The target is a cadherin domain of mouse protocadherin beta-6: IRYSIPEETESGYLVAHLAKDLGFRVGELATRRARIHHRGNKELLQLDVETGNLLLKEKPDREALCGATEPCVLHFQIILENPVQFFQTELQLTDINDHSPEF

The starting antibody Fv, numbered sequentially along each chain: VH: QVQLVQSGAEVKKPGASVKVSCKASGYTSTKDYINWVRQATGQGLEWMGWIDLKYGATGYAQKFQGRVTMTRNTSISTAYMELSSLRSEDTAVYYCARELEGSNGIVLLYWGQGTTVTVSS VL: QSVLTQPPSVSAAPGQKVTISCSGSSSNIEDYEVSWYQQLPGTAPKLLIYDDDERPSGIPDRFSGSKSGTSATLGITGLQTGDEADYYCGTIDEESQQALVFGGGTKLTVL

Predicted structure:
């Protein structure tokens, strides 16, 4: 699954209803110890296991996170137990001036 | 100061069960996972699973599914690990351990003193 | 045995530096944070390193962790006789679906 937000989105923004998108009941996330794992990156996202919502933990800085790389796609995983499962998830940060010049 | 105090050594016959206790102190138990790790003599560490002290949810290592049961009593901040159908290869020191808060994975910061379980044929 | 391979033993003289390796794969060390534990003779394990290179309070900076690709390394400088112990790495393994797996352990001898 890939989600998309503008690079200047403020902290606390509701990125997704993650439990719904993955097909889990909200109570299931808590009982299966759901957690988010960031691959070598600053922790940008928070999983609220009580609501099943994925929230933006801090305002992203696209240049700091991706430099000149396009598209800016951050990789993270959702880990559940009983049984252990891994869900690959992506967050694309879109440039606020994401319009190509007209030529 | 966080402390984990485990019950005393046990000697069991093959086919019996053992229940080890782990009392946590010096800390509130709002988001508190107790893990169990065992170590046979001269061998490495083997993770067995965890229990959430607040909600009672558990996650067992696949090797121990069907033989291990973890429970808790929140009023006395105590976790229990019960291993059934004991065999001689279950002879080990059993540790409880408390996780470091805020880590992405399971990181075991505070450890109990260990409980020796001997299964003699 | 373990999906995390450690040398069975290493040795070095007091005052020297030693490294202990933990070799894994893309299903564990490459993608997930590594922790390191010290077990002195007759005692419970003690956390030395978490999140690849972080030290918990009370662990001196002569203990360090690093990771490159599918391999993690525990470094110990200024070796003391009190460092003689077994050392274990630990992490998640995705392929075998284990939330925590330990390496086989490395015995450090200080000669």
């Amino acid at each position: 699954i890939r989600y998309s937000i503008p690079e200047e989105t403020e902290s606390g923004y509701l990125v997704a209803h993650l439990a719904k998108d993955l097909g889990f009941r909200v109570g299931e996330l808590a009982t299966r110890r759901a957690r988010i794992h960031h691959r070598g990156n600053k922790e940008l996202l928070q999983l609220d296991v009580e609501t099943g919502n994925l929230l933006l933990k801090e305002k992203p800085d696209r240049e700091a996170l991706c430099g000149a790389t396009e598209p800016c796609v951050l990789h993270f995983q959702i880990i559940l137990e009983n049984p252990v499962q891994f869900f690959q998830t992506e967050l694309q940060l879109t440039d606020i001036n994401d319009h190509s010049p007209e030529f | 100061q966080v402390q984990l105090v485990q019950s005393g050594a046990e000697v069991k016959k093959p086919g019996a069960s053992v229940k080890v206790s782990c009392k946590a102190s010096g800390y509130t138990s709002t988001k508190d996972y107790i893990n169990w790790v065992r170590q046979a003599t001269g061998q490495g560490l083997e993770w067995m699973g965890w229990i959430d002290l607040k909600y009672g949810a558990t996650g067992y290592a696949q090797k121990f599914q069907g033989r291990v049961t973890m429970t808790r009593n929140t009023s006395i901040s105590t976790a229990y690990m019960e291993l059934s159908s004991l065999r001689s290869e279950d002879t080990a020191v059993y540790y409880c351990a408390r996780e470091l808060e805020g880590s992405n994975g399971i990181v075991l910061l505070y450890w109990g003193q260990g409980t020796t379980v001997t299964v003699s044929s | 045995q373990s999906v995390l391979t450690q040398p069975p033993s290493v040795s070095a003289a007091p005052g020297q530096k030693v490294t202990i390796s933990c070799s894994g794969s893309s299903s564990n060390i490459e993608d997930y944070e590594v922790s390191w534990y010290q077990q002195l003779p007759g005692t419970a394990p003690k956390l030395l390193i978490y999140d690849d290179d972080e030290r918990p309070s009370g662990i001196p900076d002569r203990f360090s962790g690093s990771k490159s690709g599918t391999s993690a390394t525990l470094g110990i400088t200024g070796l003391q006789t009190g460092d003689e112990a077994d050392y274990y790495c630990g992490t998640i393994d995705e392929e075998s679906q284990q939330a925590l797996v330990f390496g086989g352990g490395t015995k450090l001898t200080v000669l």

Nothing here is measured; structures and outcomes alike are computed predictions.

Are VH Asn104 to Tyr and VL Asp31 to Asn expected to raise or lower affinity? Neither, so the starting design remains the reference, the best so far, on which each mutant is built. Where the asparagine only grazes target His37, the tyrosine lies against Arg35, Ile36, His37 and Ile79. VL Asn31, however, gives up a salt bridge to target Arg39, so gain and loss may cancel.

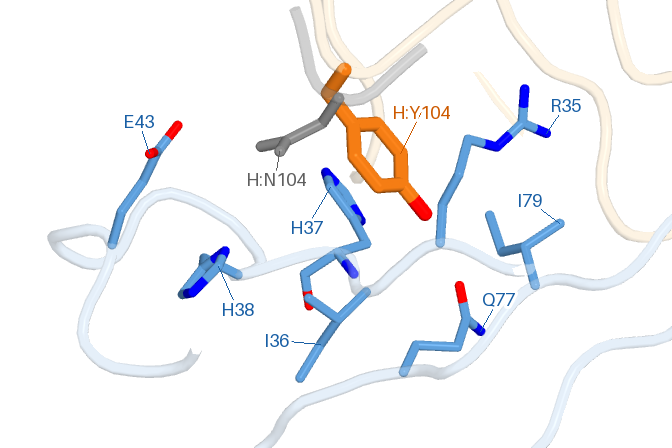
VH Asn104 to Tyr near target Arg35, Ile36, His37 and Ile79, with the old side chain gray, the new one orange and the target blue. Throughout, dashed lines are the polar contacts of just the one model drawn; the text counts only contacts that most of the models share.

Is the mutant with VH Tyr33 to Phe and VH Trp50 to Gln a worse binder than the reference? Yes, it is predicted to be far worse. Both original rings rest against target Arg33, and the tryptophan also hydrogen-bonds to target Glu81. The mutant cannot be placed reliably, perhaps because this aromatic support is disrupted.

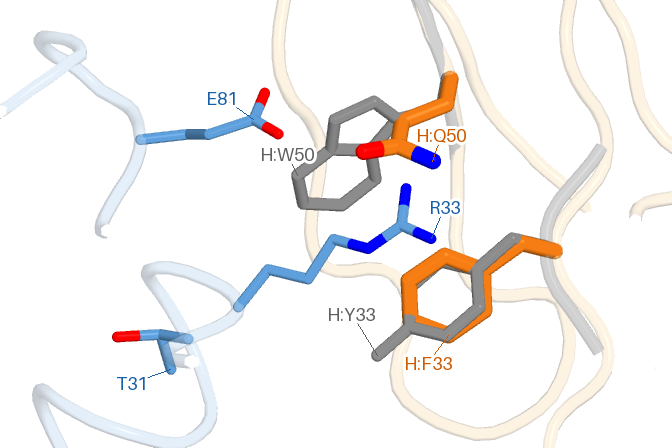
VH Tyr33 to Phe and Trp50 to Gln, overlaid on the reference pose beside target Arg33 and Glu81.

Are VH Tyr33 to Arg and VH Gly102 to Pro likely to strengthen binding? No, predicted binding weakens greatly, and no dependable complex emerges. Arginine would bring a positive charge beside target Arg33. The glycine has no lasting target contact, but proline could distort its loop, CDR-H3.

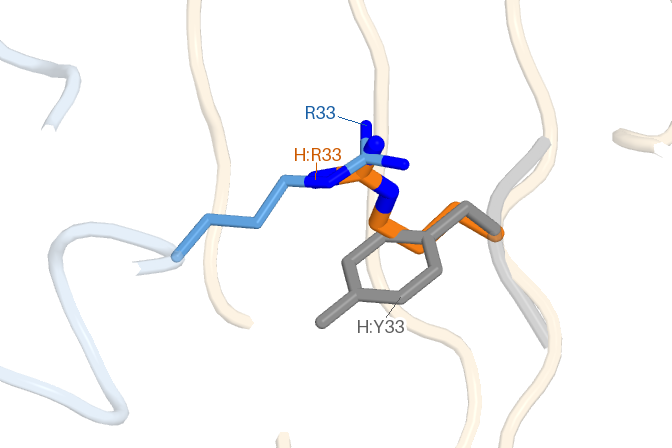
VH Tyr33 to Arg, overlaid on the reference pose beside target Arg33.

Can I make VH Tyr33 to Glu and VL Asp31 to Glu without losing binding? No, a large drop is predicted, with the binding geometry uncertain. Both glutamates look suited in charge to target Arg33 and Arg39, which suggests that charge cannot replace the tyrosine ring, though the longer VL side chain may contribute.

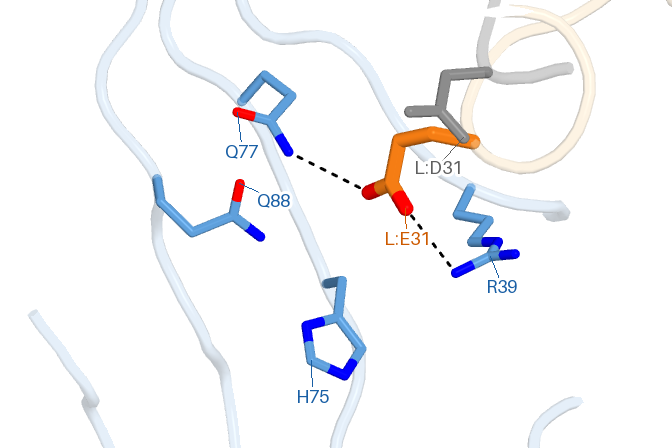
VL Asp31 to Glu near target Arg39 and Gln77.

Would VH Asn104 to Gly and VL Asp31 to Thr hurt binding? No real effect is predicted, and the reference stays. The asparagine has little contact to lose. The threonine trades the salt bridge with target Arg39 for a backbone hydrogen bond to target His37, so that bridge seems dispensable.

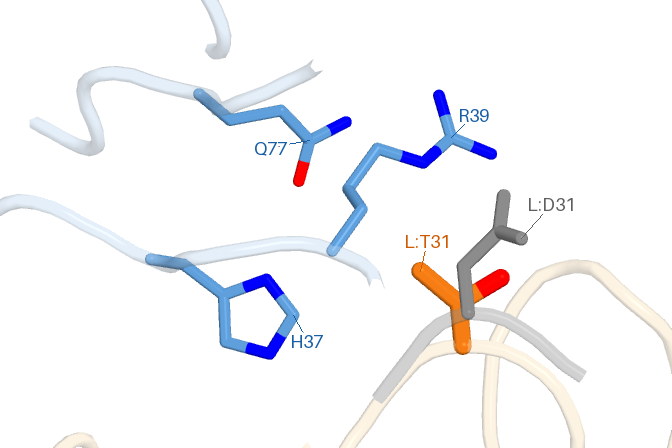
VL Asp31 to Thr near target His37 and Arg39.

After VL Tyr32 to Phe and VL Gln97 to Glu, does the antibody bind more or less tightly? Apparently neither; modelled binding is level. Phenylalanine still contacts target His37, Gln77 and Phe86, and glutamate still contacts target Val84. Hydrogen bonds to Gln77 and the Val84 backbone disappear, suggesting that packing matters more here.

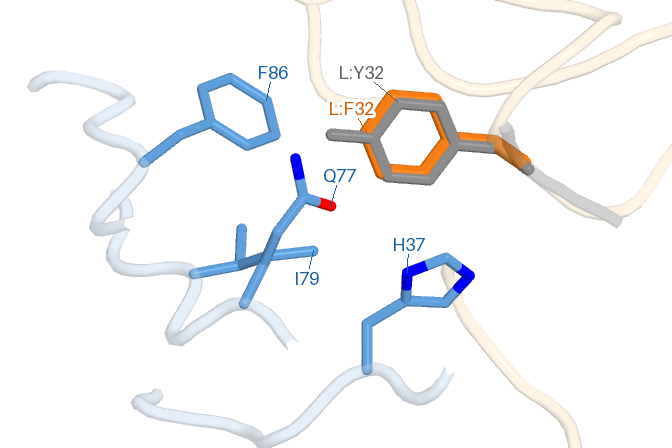
VL Tyr32 to Phe near target His37, Gln77 and Phe86.

Should VH Ile106 to Tyr and VL Glu33 to Asp enhance or reduce affinity? They are expected to reduce it sharply, leaving no trustworthy placement. The isoleucine only brushes target Arg33 and Glu81, and a tyrosine might crowd them. The shorter aspartate might also miss the glutamate's hydrogen bond to target His37.

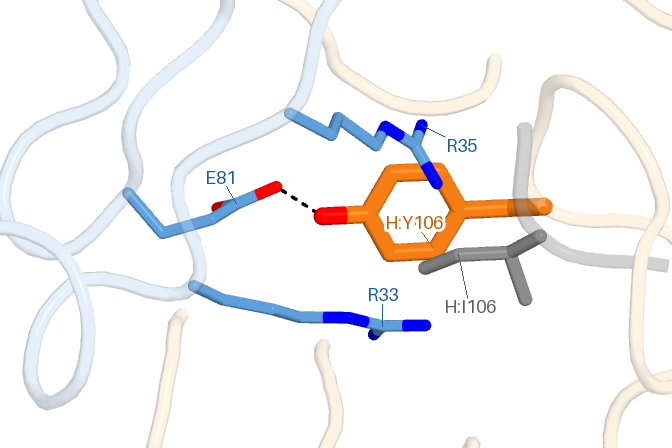
VH Ile106 to Tyr near target Arg33, Arg35 and Glu81.

Does the mutant with VH Trp50 to Asp and VL Asp31 to Leu bind worse than the reference? Yes, far worse in the prediction, which settles on no clear arrangement. The substitutions remove the ring against target Arg33 and Glu81 and the charge facing target Arg39. Other mutants tolerate losing that charge, so the tryptophan is the likelier cause.

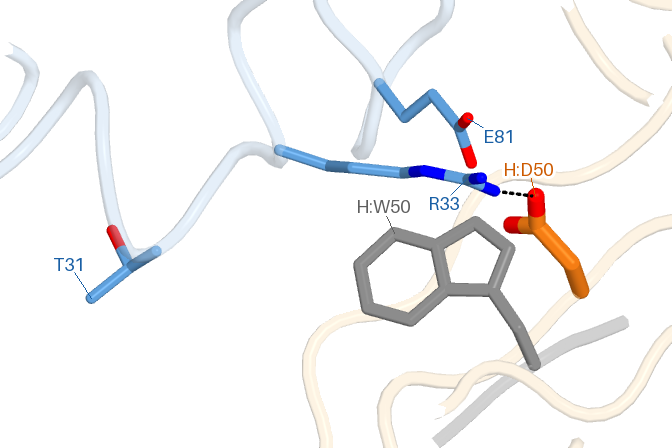
VH Trp50 to Asp near target Arg33 and Glu81.

Is stronger binding likely from VH Thr58 to Asn and VL Ile92 to Val? No, the pair is predicted to be neutral and is not kept. VH position 58 bonds to target Asn82 through its backbone, which asparagine does too. Valine retains contact with target Phe86 and adds Ile79, without evident benefit.

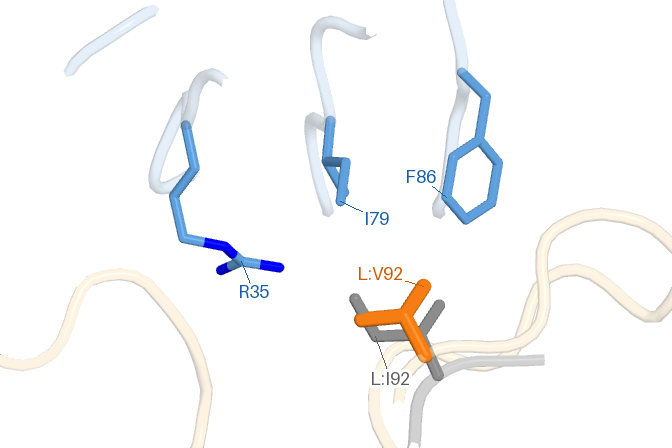
VL Ile92 to Val near target Ile79 and Phe86.

Can I introduce VL Ile92 to Phe and VL Glu94 to Gln without sacrificing binding? Yes, binding is predicted to improve, and this mutant becomes the reference. Isoleucine contacts target Phe86, whereas phenylalanine spans both Ile79 and Phe86. Glutamine stays against Phe86 but loses the glutamate's hydrogen bond to target Gln88. Better coverage of this hydrophobic strand surface may explain the gain, although neither substitution is tested alone.

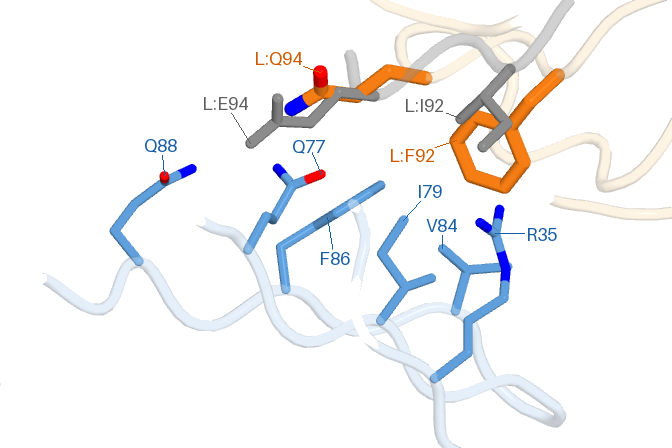
VL Ile92 to Phe and Glu94 to Gln near target Ile79, Phe86 and Gln88.

Would VH Trp50 to Asn and VL Gln94 to Met hurt the antibody's grip? Yes, they are predicted to hurt. Asparagine scarcely reaches target Arg33 and Glu81 and lacks the tryptophan's hydrogen bond, the probable main cost. Methionine keeps the contact with target Phe86, though VL Phe92 shifts from that residue to target Val84.

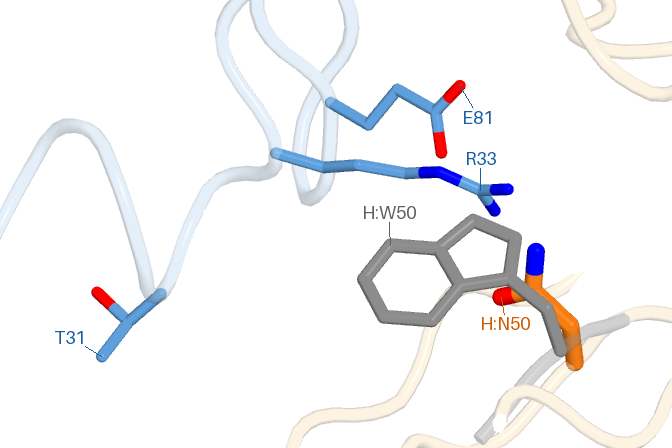
VH Trp50 to Asn near target Arg33 and Glu81.

After VH Asn104 to Asp and VH Gly105 to Ile, is binding tighter or looser? Tighter, the prediction suggests, and both substitutions join the reference. The asparagine's glancing contacts give way to an aspartate that rests on target His37 and hydrogen-bonds to Arg35 and His38, while the isoleucine only skims Arg35 and His37. Elsewhere, VH Lys54 gains a salt bridge to target Glu50. These bonds plausibly outweigh the aspartate's closeness to the like-charged target Glu43.

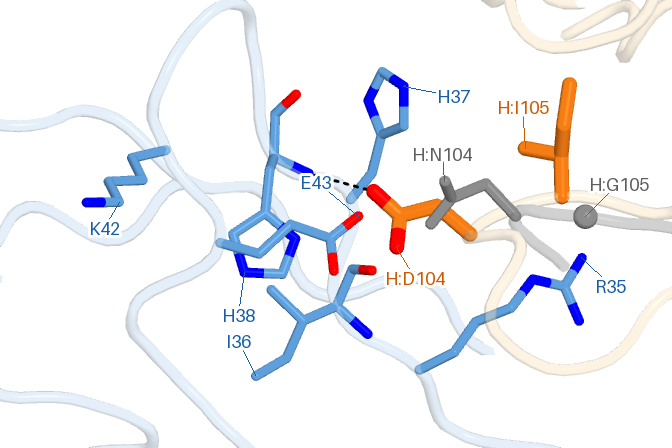
VH Asn104 to Asp and Gly105 to Ile near target Arg35, His37, His38 and Glu43.

Are VH Leu109 to Glu and VL Gln97 to Ala expected to increase or decrease affinity? Neither, so the reference stands. VH position 109 makes no stable contact either way, and alanine still touches target Val84. New salt bridges from VH Asp104 and VL Glu33 to target Lys42 may be offset by a lost hydrogen bond to target His38.

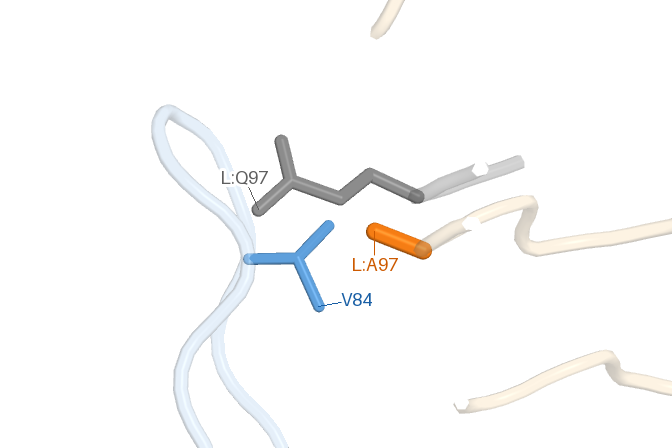
VL Gln97 to Ala near target Val84.

Is the mutant with VH Ala57 to Leu and VL Glu33 to Asn a weaker binder than the reference? Yes, it is modelled as weaker. Leucine adds target Ala30 to the existing Thr31 contact, but asparagine loses the hydrogen bond to target His37, which may matter more.

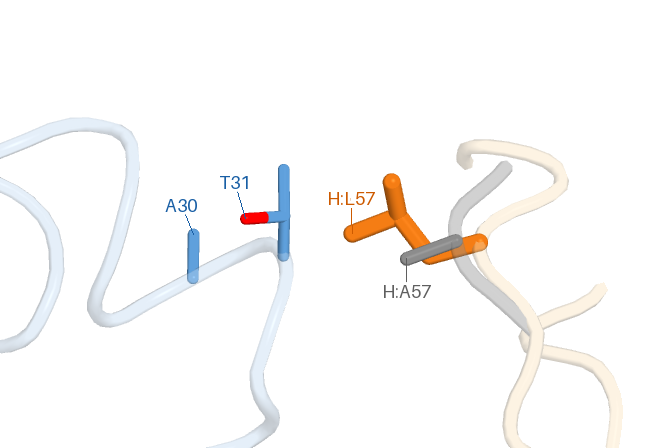
VH Ala57 to Leu near target Ala30 and Thr31.

Are VH Trp50 to Glu and VH Thr58 to Asn likely to tighten binding? No, they are predicted to weaken it. Glutamate forms a salt bridge with target Arg33, but puts a negative charge beside target Glu81, where tryptophan donates a hydrogen bond. The asparagine keeps its backbone bond to target Asn82 and is tolerated in an earlier mutant, so suspicion falls on the glutamate.

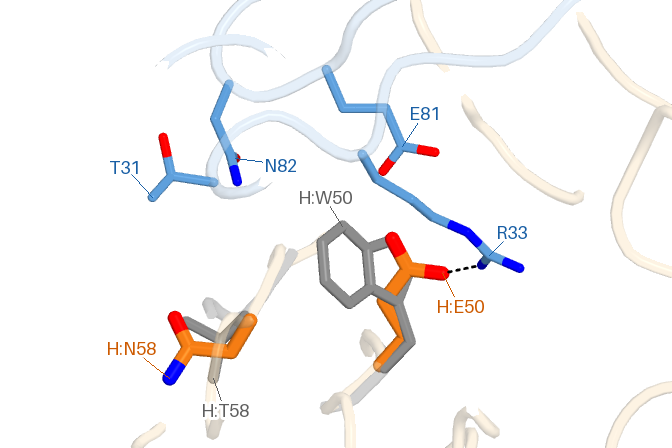
VH Trp50 to Glu and Thr58 to Asn near target Arg33, Glu81 and Asn82.

Can I order VH Trp50 to Met and VL Gln97 to Met without worrying about binding? No, computed binding falls steeply, with no convincing docked structure. VL position 97, against target Val84, accepts other side chains. More likely, flexible methionine cannot replace the tryptophan's flat ring on target Arg33 or its bond to Glu81.

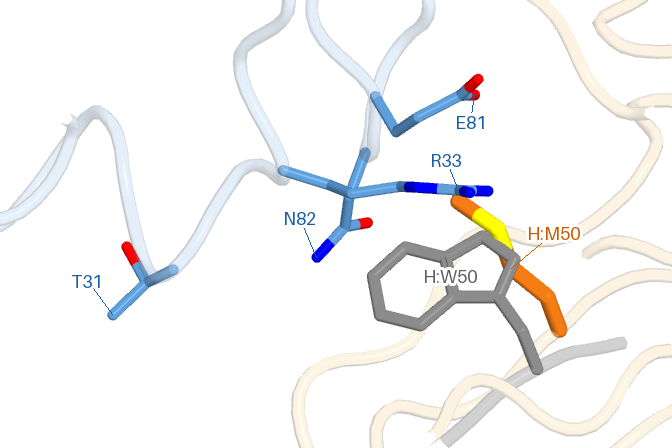
VH Trp50 to Met near target Arg33 and Glu81.

Would VL Glu30 to Gly and VL Tyr32 to Leu harm binding? No, they are predicted to help, and both enter the reference. Leucine gives up the tyrosine's hydrogen bond to target Gln77 but contacts Phe86 as well as His37. VL Asp31 takes over the bond to Gln77, and VL Phe92 reaches target Val84. VL position 30 has no steady contact before or after, so glycine may help indirectly by letting the loop settle.

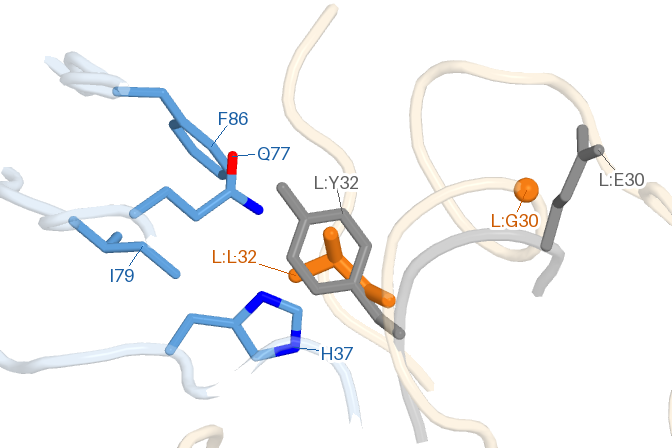
VL Glu30 to Gly and Tyr32 to Leu, with target His37, Gln77 and Phe86.

After VL Leu32 to His and VL Phe92 to Leu, does the antibody hold on more or less firmly? Much less firmly, according to the prediction. Histidine still touches target His37 and Phe86, while leucine keeps target Ile79 and Phe86 but loses Val84. VH Asp104 also stops packing against target His38. A smaller, more polar surface may suit this patch poorly, but the contacts do not fully explain so large a drop.

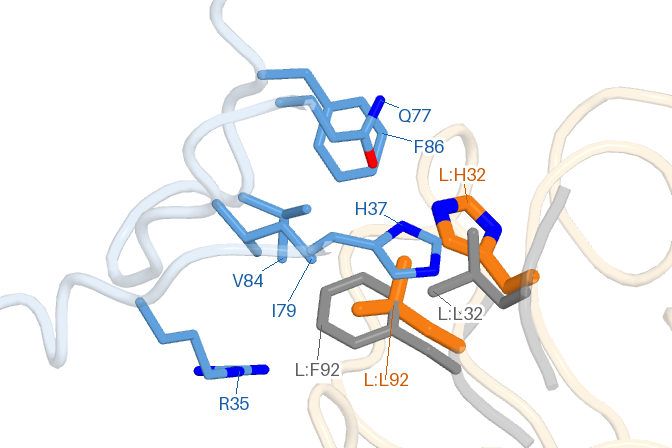
VL Leu32 to His and Phe92 to Leu near target His37, Ile79, Val84 and Phe86.

Which design is best overall? It carries VH Asp104 and Ile105 with VL Gly30, Leu32, Phe92 and Gln94, and is predicted to bind far better than the start: VH: QVQLVQSGAEVKKPGASVKVSCKASGYTSTKDYINWVRQATGQGLEWMGWIDLKYGATGYAQKFQGRVTMTRNTSISTAYMELSSLRSEDTAVYYCARELEGSDIIVLLYWGQGTTVTVSS VL: QSVLTQPPSVSAAPGQKVTISCSGSSSNIGDLEVSWYQQLPGTAPKLLIYDDDERPSGIPDRFSGSKSGTSATLGITGLQTGDEADYYCGTFDQESQQALVFGGGTKLTVL

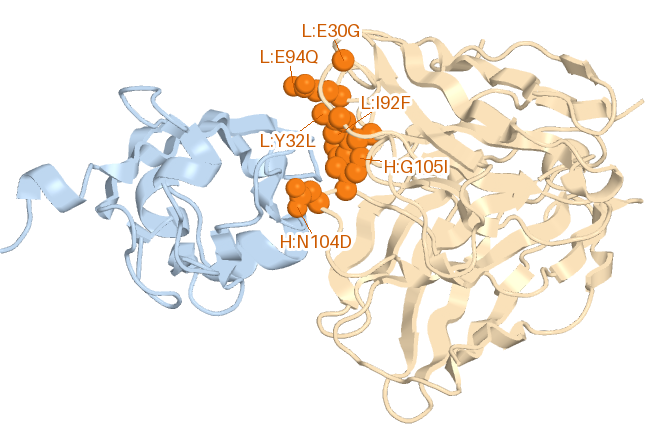
The final complex, with the target pale blue, the antibody pale orange and the substituted side chains as orange spheres.

What does this target want from a binder? The predictions favor aromatic VH Tyr33 and Trp50 against target Arg33, with VH Glu99 supplying the opposite charge and the tryptophan bonding to target Glu81. They favor hydrophobic cover over target Ile79, Val84 and Phe86, from a large ring at VL 92 alongside leucine at VL 32. Around target His37 and His38, they prefer the hydrogen-bonding acids VL Glu33 and VH Asp104. Each gain comes from a pair of substitutions, so individual credit is inferred.

VL 31, VL 97 and VH 58 appear more forgiving. The predictions argue against replacing VH Tyr33 or Trp50, even with an acid that complements the arginine, and more tentatively against shortening VL Glu33, enlarging VH Ile106, or combining a polar VL 32 with a smaller VL 92.